Student: The starting design is a nanobody against a PTS EIIA type-2 domain-containing protein from candidate-phyla bacteria.

Target: MVNISGFLKKENVILNIKSKTKDGALEEIVNKIDLTKEKKELVLLSLKQREVLGTTGIGSSIAIPHARSVVLNKLCLYVGLSRTGIEYDSMDGKPVYILFLIIAPPLDTSNQYLILLGKIASLSKKLVRKKGYLKVENEDQLIALIKKYENDIEDEL

Nanobody: QWQLVESGGGLVQAGGSLRLSCTASGFTISDYDMGWYRQTAGNEREWVAWILTDDKTFYADSVKGRFTISRDNAKNTVYLQMNSLKPEDTAVYYCAAQTVAGDLFSWGQGTPVTVSS

Co-folded model of the target and the binder:
Amino acid sequence: MVNISGFLKKENVILNIKSKTKDGALEEIVNKIDLTKEKKELVLLSLKQREVLGTTGIGSSIAIPHARSVVLNKLCLYVGLSRTGIEYDSMDGKPVYILFLIIAPPLDTSNQYLILLGKIASLSKKLVRKKGYLKVENEDQLIALIKKYENDIEDEL
Amino acid sequence: QWQLVESGGGLVQAGGSLRLSCTASGFTISDYDMGWYRQTAGNEREWVAWILTDDKTFYADSVKGRFTISRDNAKNTVYLQMNSLKPEDTAVYYCAAQTVAGDLFSWGQGTPVTVSS
């Protein structure tokens, strides 16, 4: 079973994204990934190329930047919070405050990538409505909040 | 229909050289980022080299300085020149093209390379 919370540890959470632009925010998160500079450069390019096809800012303060990258052998998820907002060219024209950044390998035989994207889109509706993320003070609290909302969605399905 | 066909694999002595080719049909390689992976039995595929549409190149640390990726747009073909081969380079080598930015890859069927000590 693919669960959002199953991909999260403290090192996958950025509580205070400083950048106020889409490209700056993507770069800030990618720079925290445990990869060489050369591999980070290629990951960032893949994410930017995907954004060109259409914004991943789905509205309601949420963005789901995602790409497949040759430098990865397994799926990675990072979650970032912005306290000040990011100009992201979102579908609703408003700033983004939460990013779910997903990078997958080119070959994903269990189809985890598409399943995870769908689950995050569903989770995002709950996050916006309840705004629990405004009270988050540390990485463990954010991970716990995501786990709580993920369970609520699964109960409704 | 998109196809990638690898060739040029075989048996080679350690220290030797081999050139792999990947010929595309159904699409124009100059429009896509492309490259090479390799896979040993029982392991996940390992990235080897990547070339962008503007000819910028990237390499895995294990092959940097020994392998060179290039392409010939006129022949619709991507190459991997493998020099100073080691037994650890023994694998099936796969060509790949990124056909939708950030989303979909096309793969060849692979060409085996064996490096004997």

How does it sit?

Tutor: All structures and binding outcomes here are computed, and none is measured. Numbering runs sequentially along each chain, without an antibody scheme.

The binder's CDR2 lies along a target helix: K56 forms a salt bridge with target E41, F58 rests against E38, E41 and L42, and L52 meets L45. Binder Y37, W47 and W50 gather around V70 in a target loop, while F105 in CDR3 covers target R68, V70 and P106.

Student: The first trial makes the replacement K56N in CDR2. What happens?

Tutor: Predicted binding is reduced. Lysine pairs with target E41, whereas asparagine is shorter and uncharged. The variant has no reliable pose, so losing that salt bridge is only a likely explanation. The starting design remains the parent sequence, the best so far, on which the next trial builds.

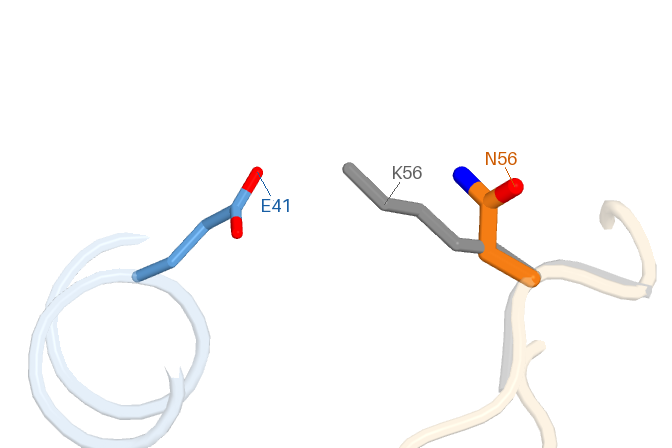
K56N is overlaid on the earlier pose beside target E41, with the old side chain gray, the new one orange and target residues blue. Here and below, any dashes link polar atoms that lie close in one sampled model; some don't hold up in repeat predictions, and the text doesn't count them.

Student: What about I29F with D31T, both in CDR1?

Tutor: Together they give a large predicted gain and enter the parent sequence. Neither position holds a steady target contact before or after, though binder F105 now reaches target L107. Phenylalanine might settle CDR1 against the nanobody's core, but the contacts don't establish that, and neither replacement can be credited alone.

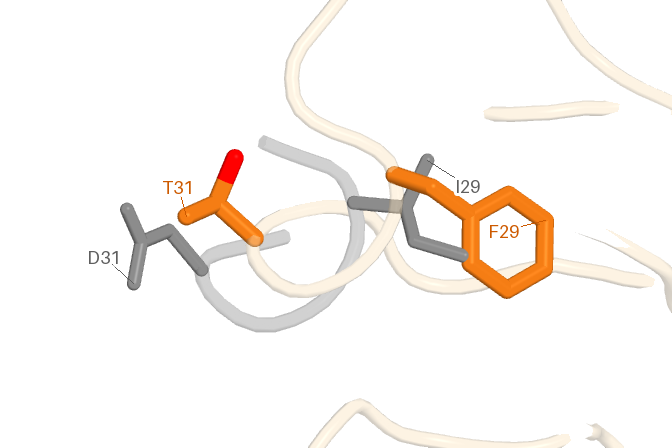
I29F and D31T are shown, with no target residue near enough to draw.

Student: And F58Y in CDR2?

Tutor: This variant is predicted to bind more tightly, so Y58 is carried forward. Both rings lie against target E41 and L42. Tyrosine's hydroxyl may suit the polar surroundings of E41 while its ring still covers the leucine, although no new contact explains the gain.

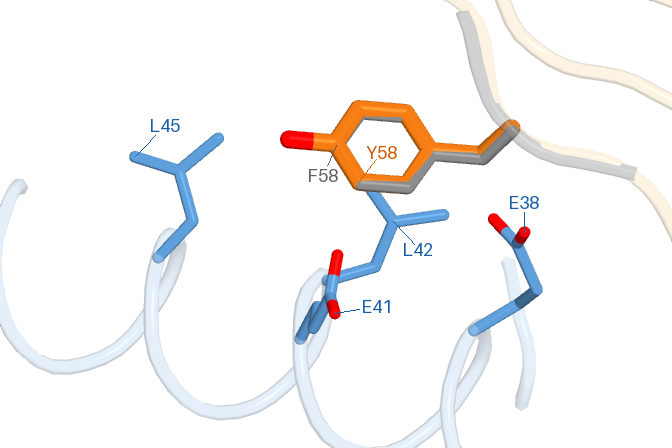
F58Y is shown with target E38, E41, L42 and L45.

Student: How does Q98W in CDR3 fare?

Tutor: The modelled interface deteriorates sharply, and Q98 stays. Glutamine only grazes target R68, V70 and P106, and with tryptophan no dependable pose emerges. The large ring probably lacks room; a light contact need not mean there is a cavity to fill.

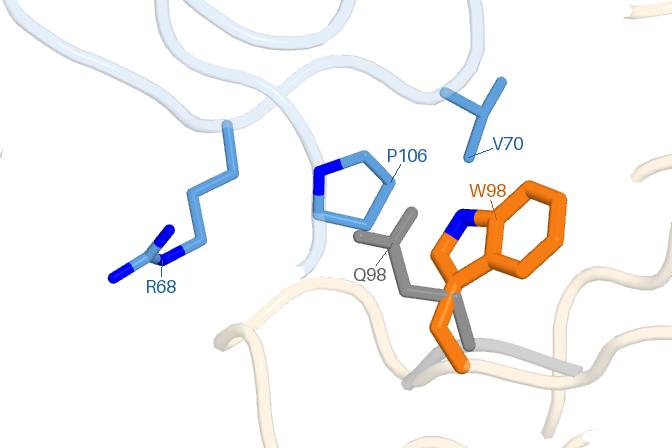
Q98W is overlaid on the earlier pose with target R68, V70 and P106.

Student: Suppose CDR3 takes V100Y and F105Y together?

Tutor: That is a predicted loss, so neither is kept. V100 sits against target Q49, whereas Y100 merely brushes L53. Y105 retains target V70 and P106 but gives up L107. Elsewhere, binder Y37 loses its hydrogen bond to the V70 backbone, and binder W47 and L52 part from target L42 and L45, respectively. Either added bulk at 100 or a hydroxyl on a nonpolar patch could loosen the fit.

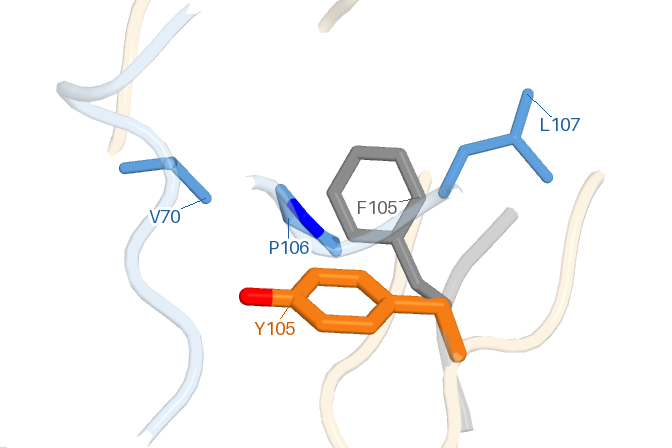
F105Y is shown with target V70, P106 and L107.

Student: What does G102L do in the same loop?

Tutor: The modelled interaction gets much weaker, and glycine stays. G102 lightly touches target R68, while leucine skims L53 instead. Binder D103 gains a hydrogen bond to target Y113, but binder D61 loses target T36 and F105 loses L107. The loop may need glycine's small size or backbone freedom.

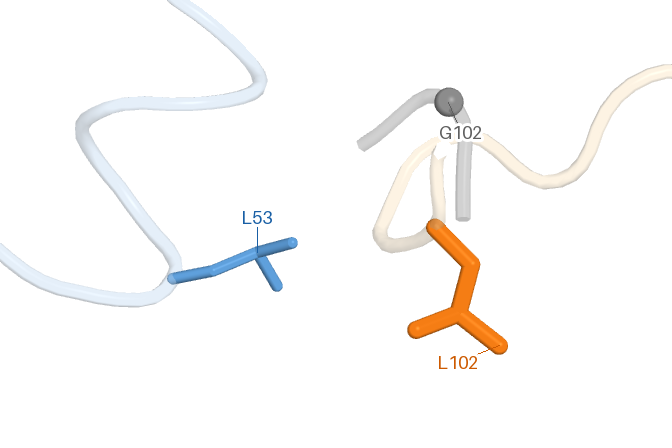
G102L is shown near target L53, with the old binder overlaid on the new pose.

Student: And T99N, also in CDR3?

Tutor: Predicted binding is improved, and N99 joins the parent sequence. Neither residue contacts the target steadily, so the contacts offer no explanation. Asparagine tolerates backbone shapes that branched threonine disfavors, which might help the loop.

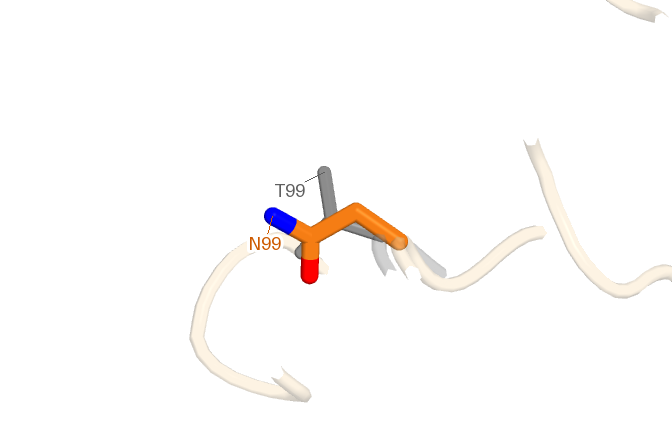
T99N is shown, with no target residue within drawing range.

Student: What comes of pairing Q98M with F105Y?

Tutor: The pair is predicted to bind far more weakly and is dropped. In the parent sequence, Q98 rests on target V70; methionine meets P106 instead. F105 covers target V70, P106 and L107, while Y105 has no lasting contact. Both trials containing F105Y fare worse, suggesting that this nonpolar patch prefers phenylalanine, but neither isolates that replacement.

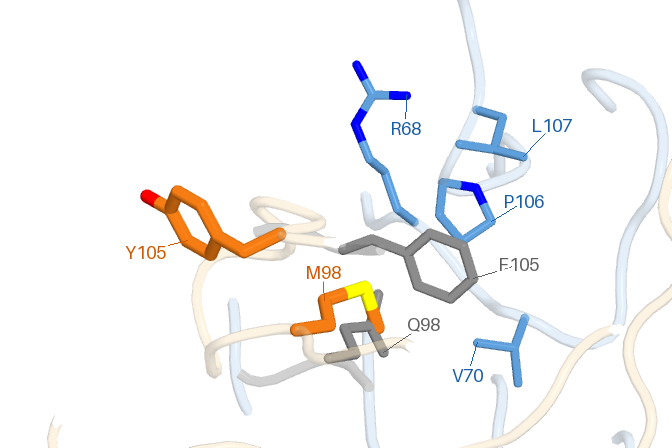
Q98M and F105Y are shown with target R68, V70, P106 and L107.

Student: How about L104D in CDR3?

Tutor: Predicted binding is essentially unchanged, and L104 stays. Neither side chain engages the target consistently. Tolerance of both a hydrophobic and a charged residue suggests that this position faces solvent.

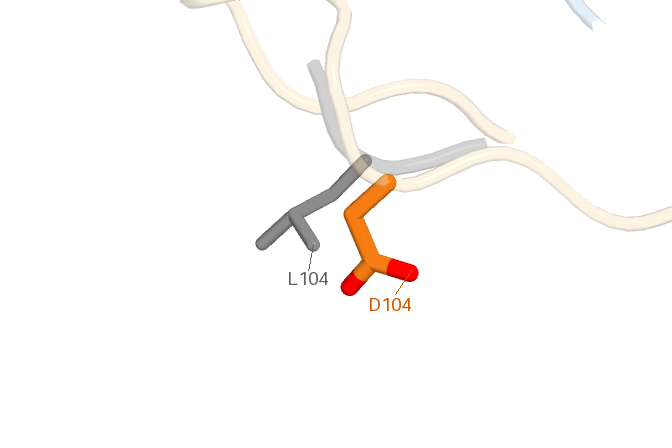
L104D is shown, with no target residue close enough to include.

Student: What if Y58H in CDR2 accompanies G102D in CDR3?

Tutor: The modelled interaction gets weaker, so the parent sequence stands. Y58 spans target E38, E41 and L42; the smaller histidine keeps L42 and hydrogen-bonds to E38, but loses E41. D102 lacks glycine's faint contact with target R68. Binder A101 gains target L53, and binder D103 forms a salt bridge with R68. Reduced helix coverage or the loss of glycine may outweigh those additions.

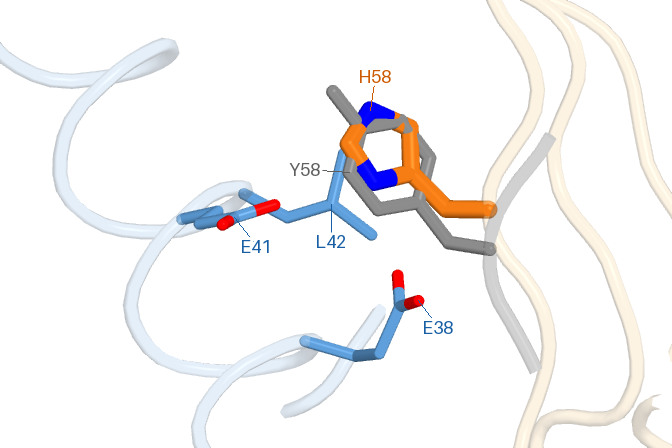
Y58H is shown with target E38, E41 and L42.

Student: What is the result of L52W in CDR2?

Tutor: It brings a large predicted loss and is not kept. Leucine fits against target L45, while the tryptophan variant cannot be placed with confidence. Both are hydrophobic, so size or shape is the likelier problem.

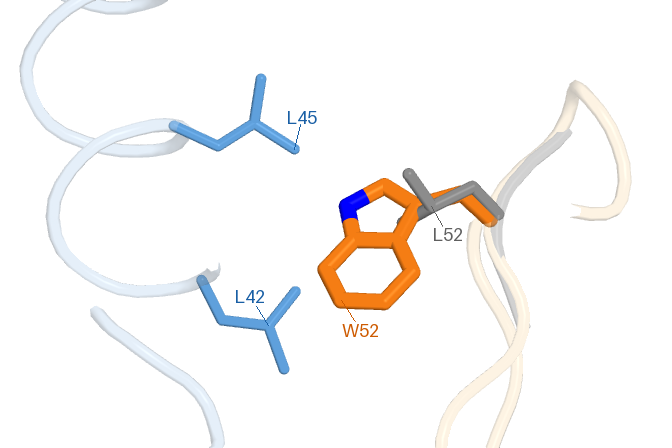
L52W is overlaid on the earlier pose with target L42 and L45.

Student: And L52I together with Y58R?

Tutor: Predicted binding is greatly reduced, and both are discarded. L52 meets target L45 and Y58 covers E38, E41 and L42, but the variant finds no convincing pose. Arginine might seem suited to those glutamates, yet it removes the aromatic ring, while isoleucine branches closer to the backbone than leucine. Either could spoil the fit against the helix.

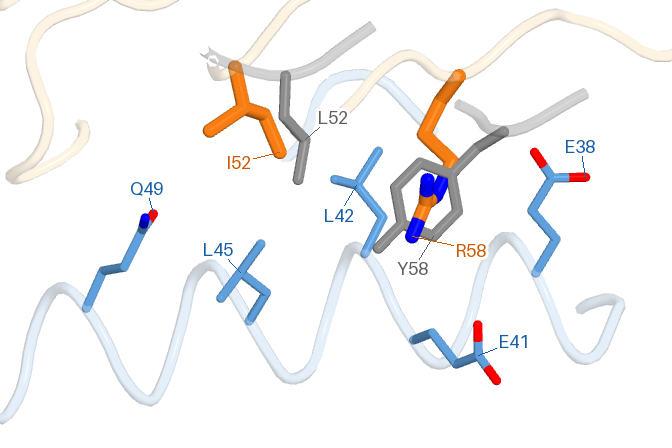
L52I and Y58R are shown with target E38, E41, L42, L45 and Q49.

Student: What follows from W50L in CDR2?

Tutor: The modelled interface deteriorates badly, so W50 stays. Tryptophan bridges target L42 and V70, whereas leucine reaches only L42, and the pose shifts. Binder Y37 loses its hydrogen bond to V70, and W47 leaves target K39 and L42. New contacts link binder D61, A101 and L104 to target K39, R68 and P106, respectively, without compensating. The broad ring apparently anchors the binder across both helix and loop.

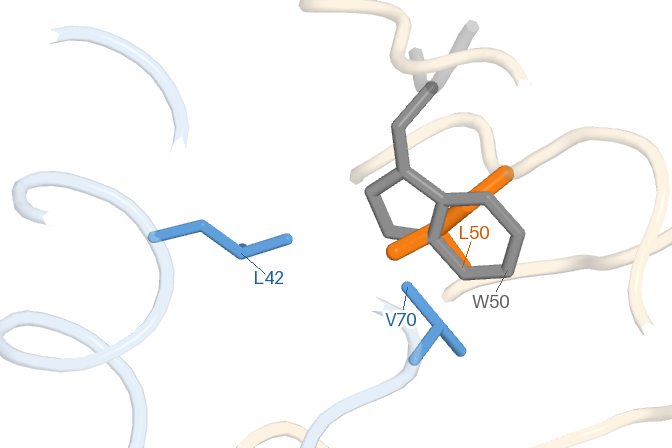
W50L is shown with target L42 and V70.

Student: How does Y59W in CDR2 turn out?

Tutor: It is predicted to bind much more weakly and is set aside. Tyrosine just brushes target E38, and tryptophan holds no steady contact. Binder W47, L52 and D61 also lose target L42, L45 and T36, respectively, suggesting that the extra bulk disturbs neighboring packing.

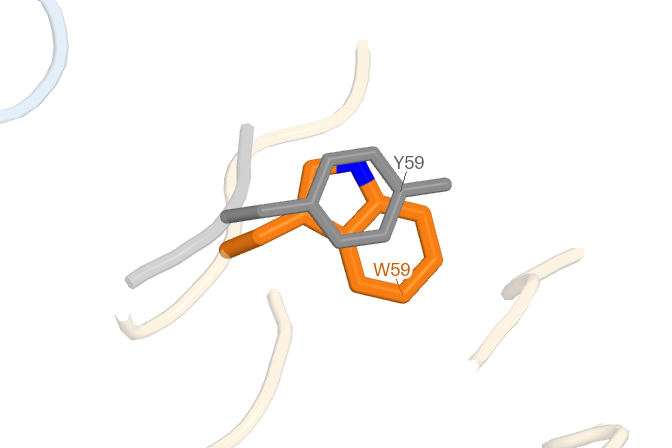
Y59W is shown, with no target residue near enough to appear.

Student: And Y59N at that position?

Tutor: The modelled interaction stays about the same, and Y59 is retained. Asparagine grazes target E38 as tyrosine does. The ring therefore seems dispensable, and tryptophan's penalty more plausibly comes from its size.

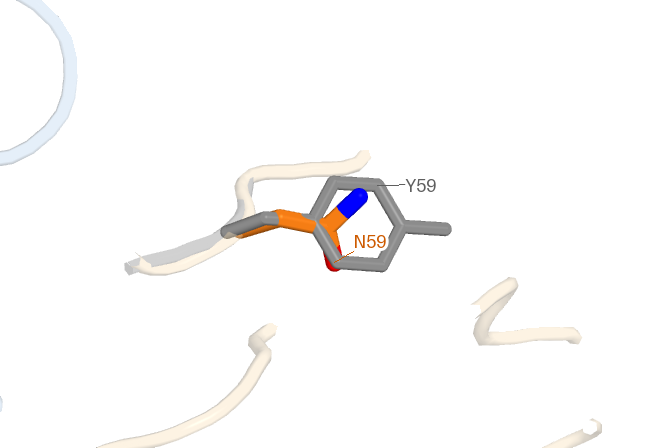
Y59N is shown, with no target residue drawn.

Student: Which design is best overall?

Tutor: The one carrying I29F, D31T, F58Y and T99N. It is predicted to bind far more tightly than the start, with moderate confidence in its modelled interface.

Its sequence: QWQLVESGGGLVQAGGSLRLSCTASGFTFSTYDMGWYRQTAGNEREWVAWILTDDKTYYADSVKGRFTISRDNAKNTVYLQMNSLKPEDTAVYYCAAQNVAGDLFSWGQGTPVTVSS

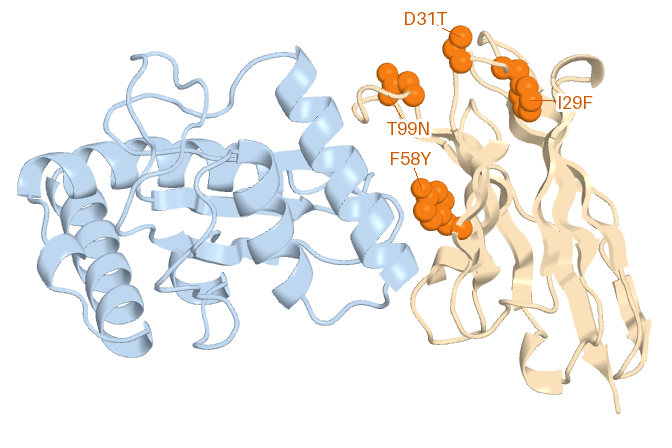
The final complex is shown with the target pale blue, the binder pale orange and side chains that differ from the start as orange spheres.

Student: What does this target want from a binder?

Tutor: The predictions favor closely fitted nonpolar and aromatic side chains with polar contacts around them. Along the target helix, that means binder L52 against L45, Y58 across E38, E41 and L42, and lysine at 56, with K64 forming a salt bridge to E38. Binder W50 spans target L42 and V70, supported by W47 and Y37. In CDR3, Q98 meets target V70, V100 meets Q49, and F105 covers V70, P106 and L107.

Away from direct contact, the predictions favor binder F29 with T31, and N99, while tolerating aspartate at 104 or asparagine at 59. They argue against tryptophan at 52, 59 or 98, shrinking W50, replacing G102 and, less certainly, adding a hydroxyl to F105.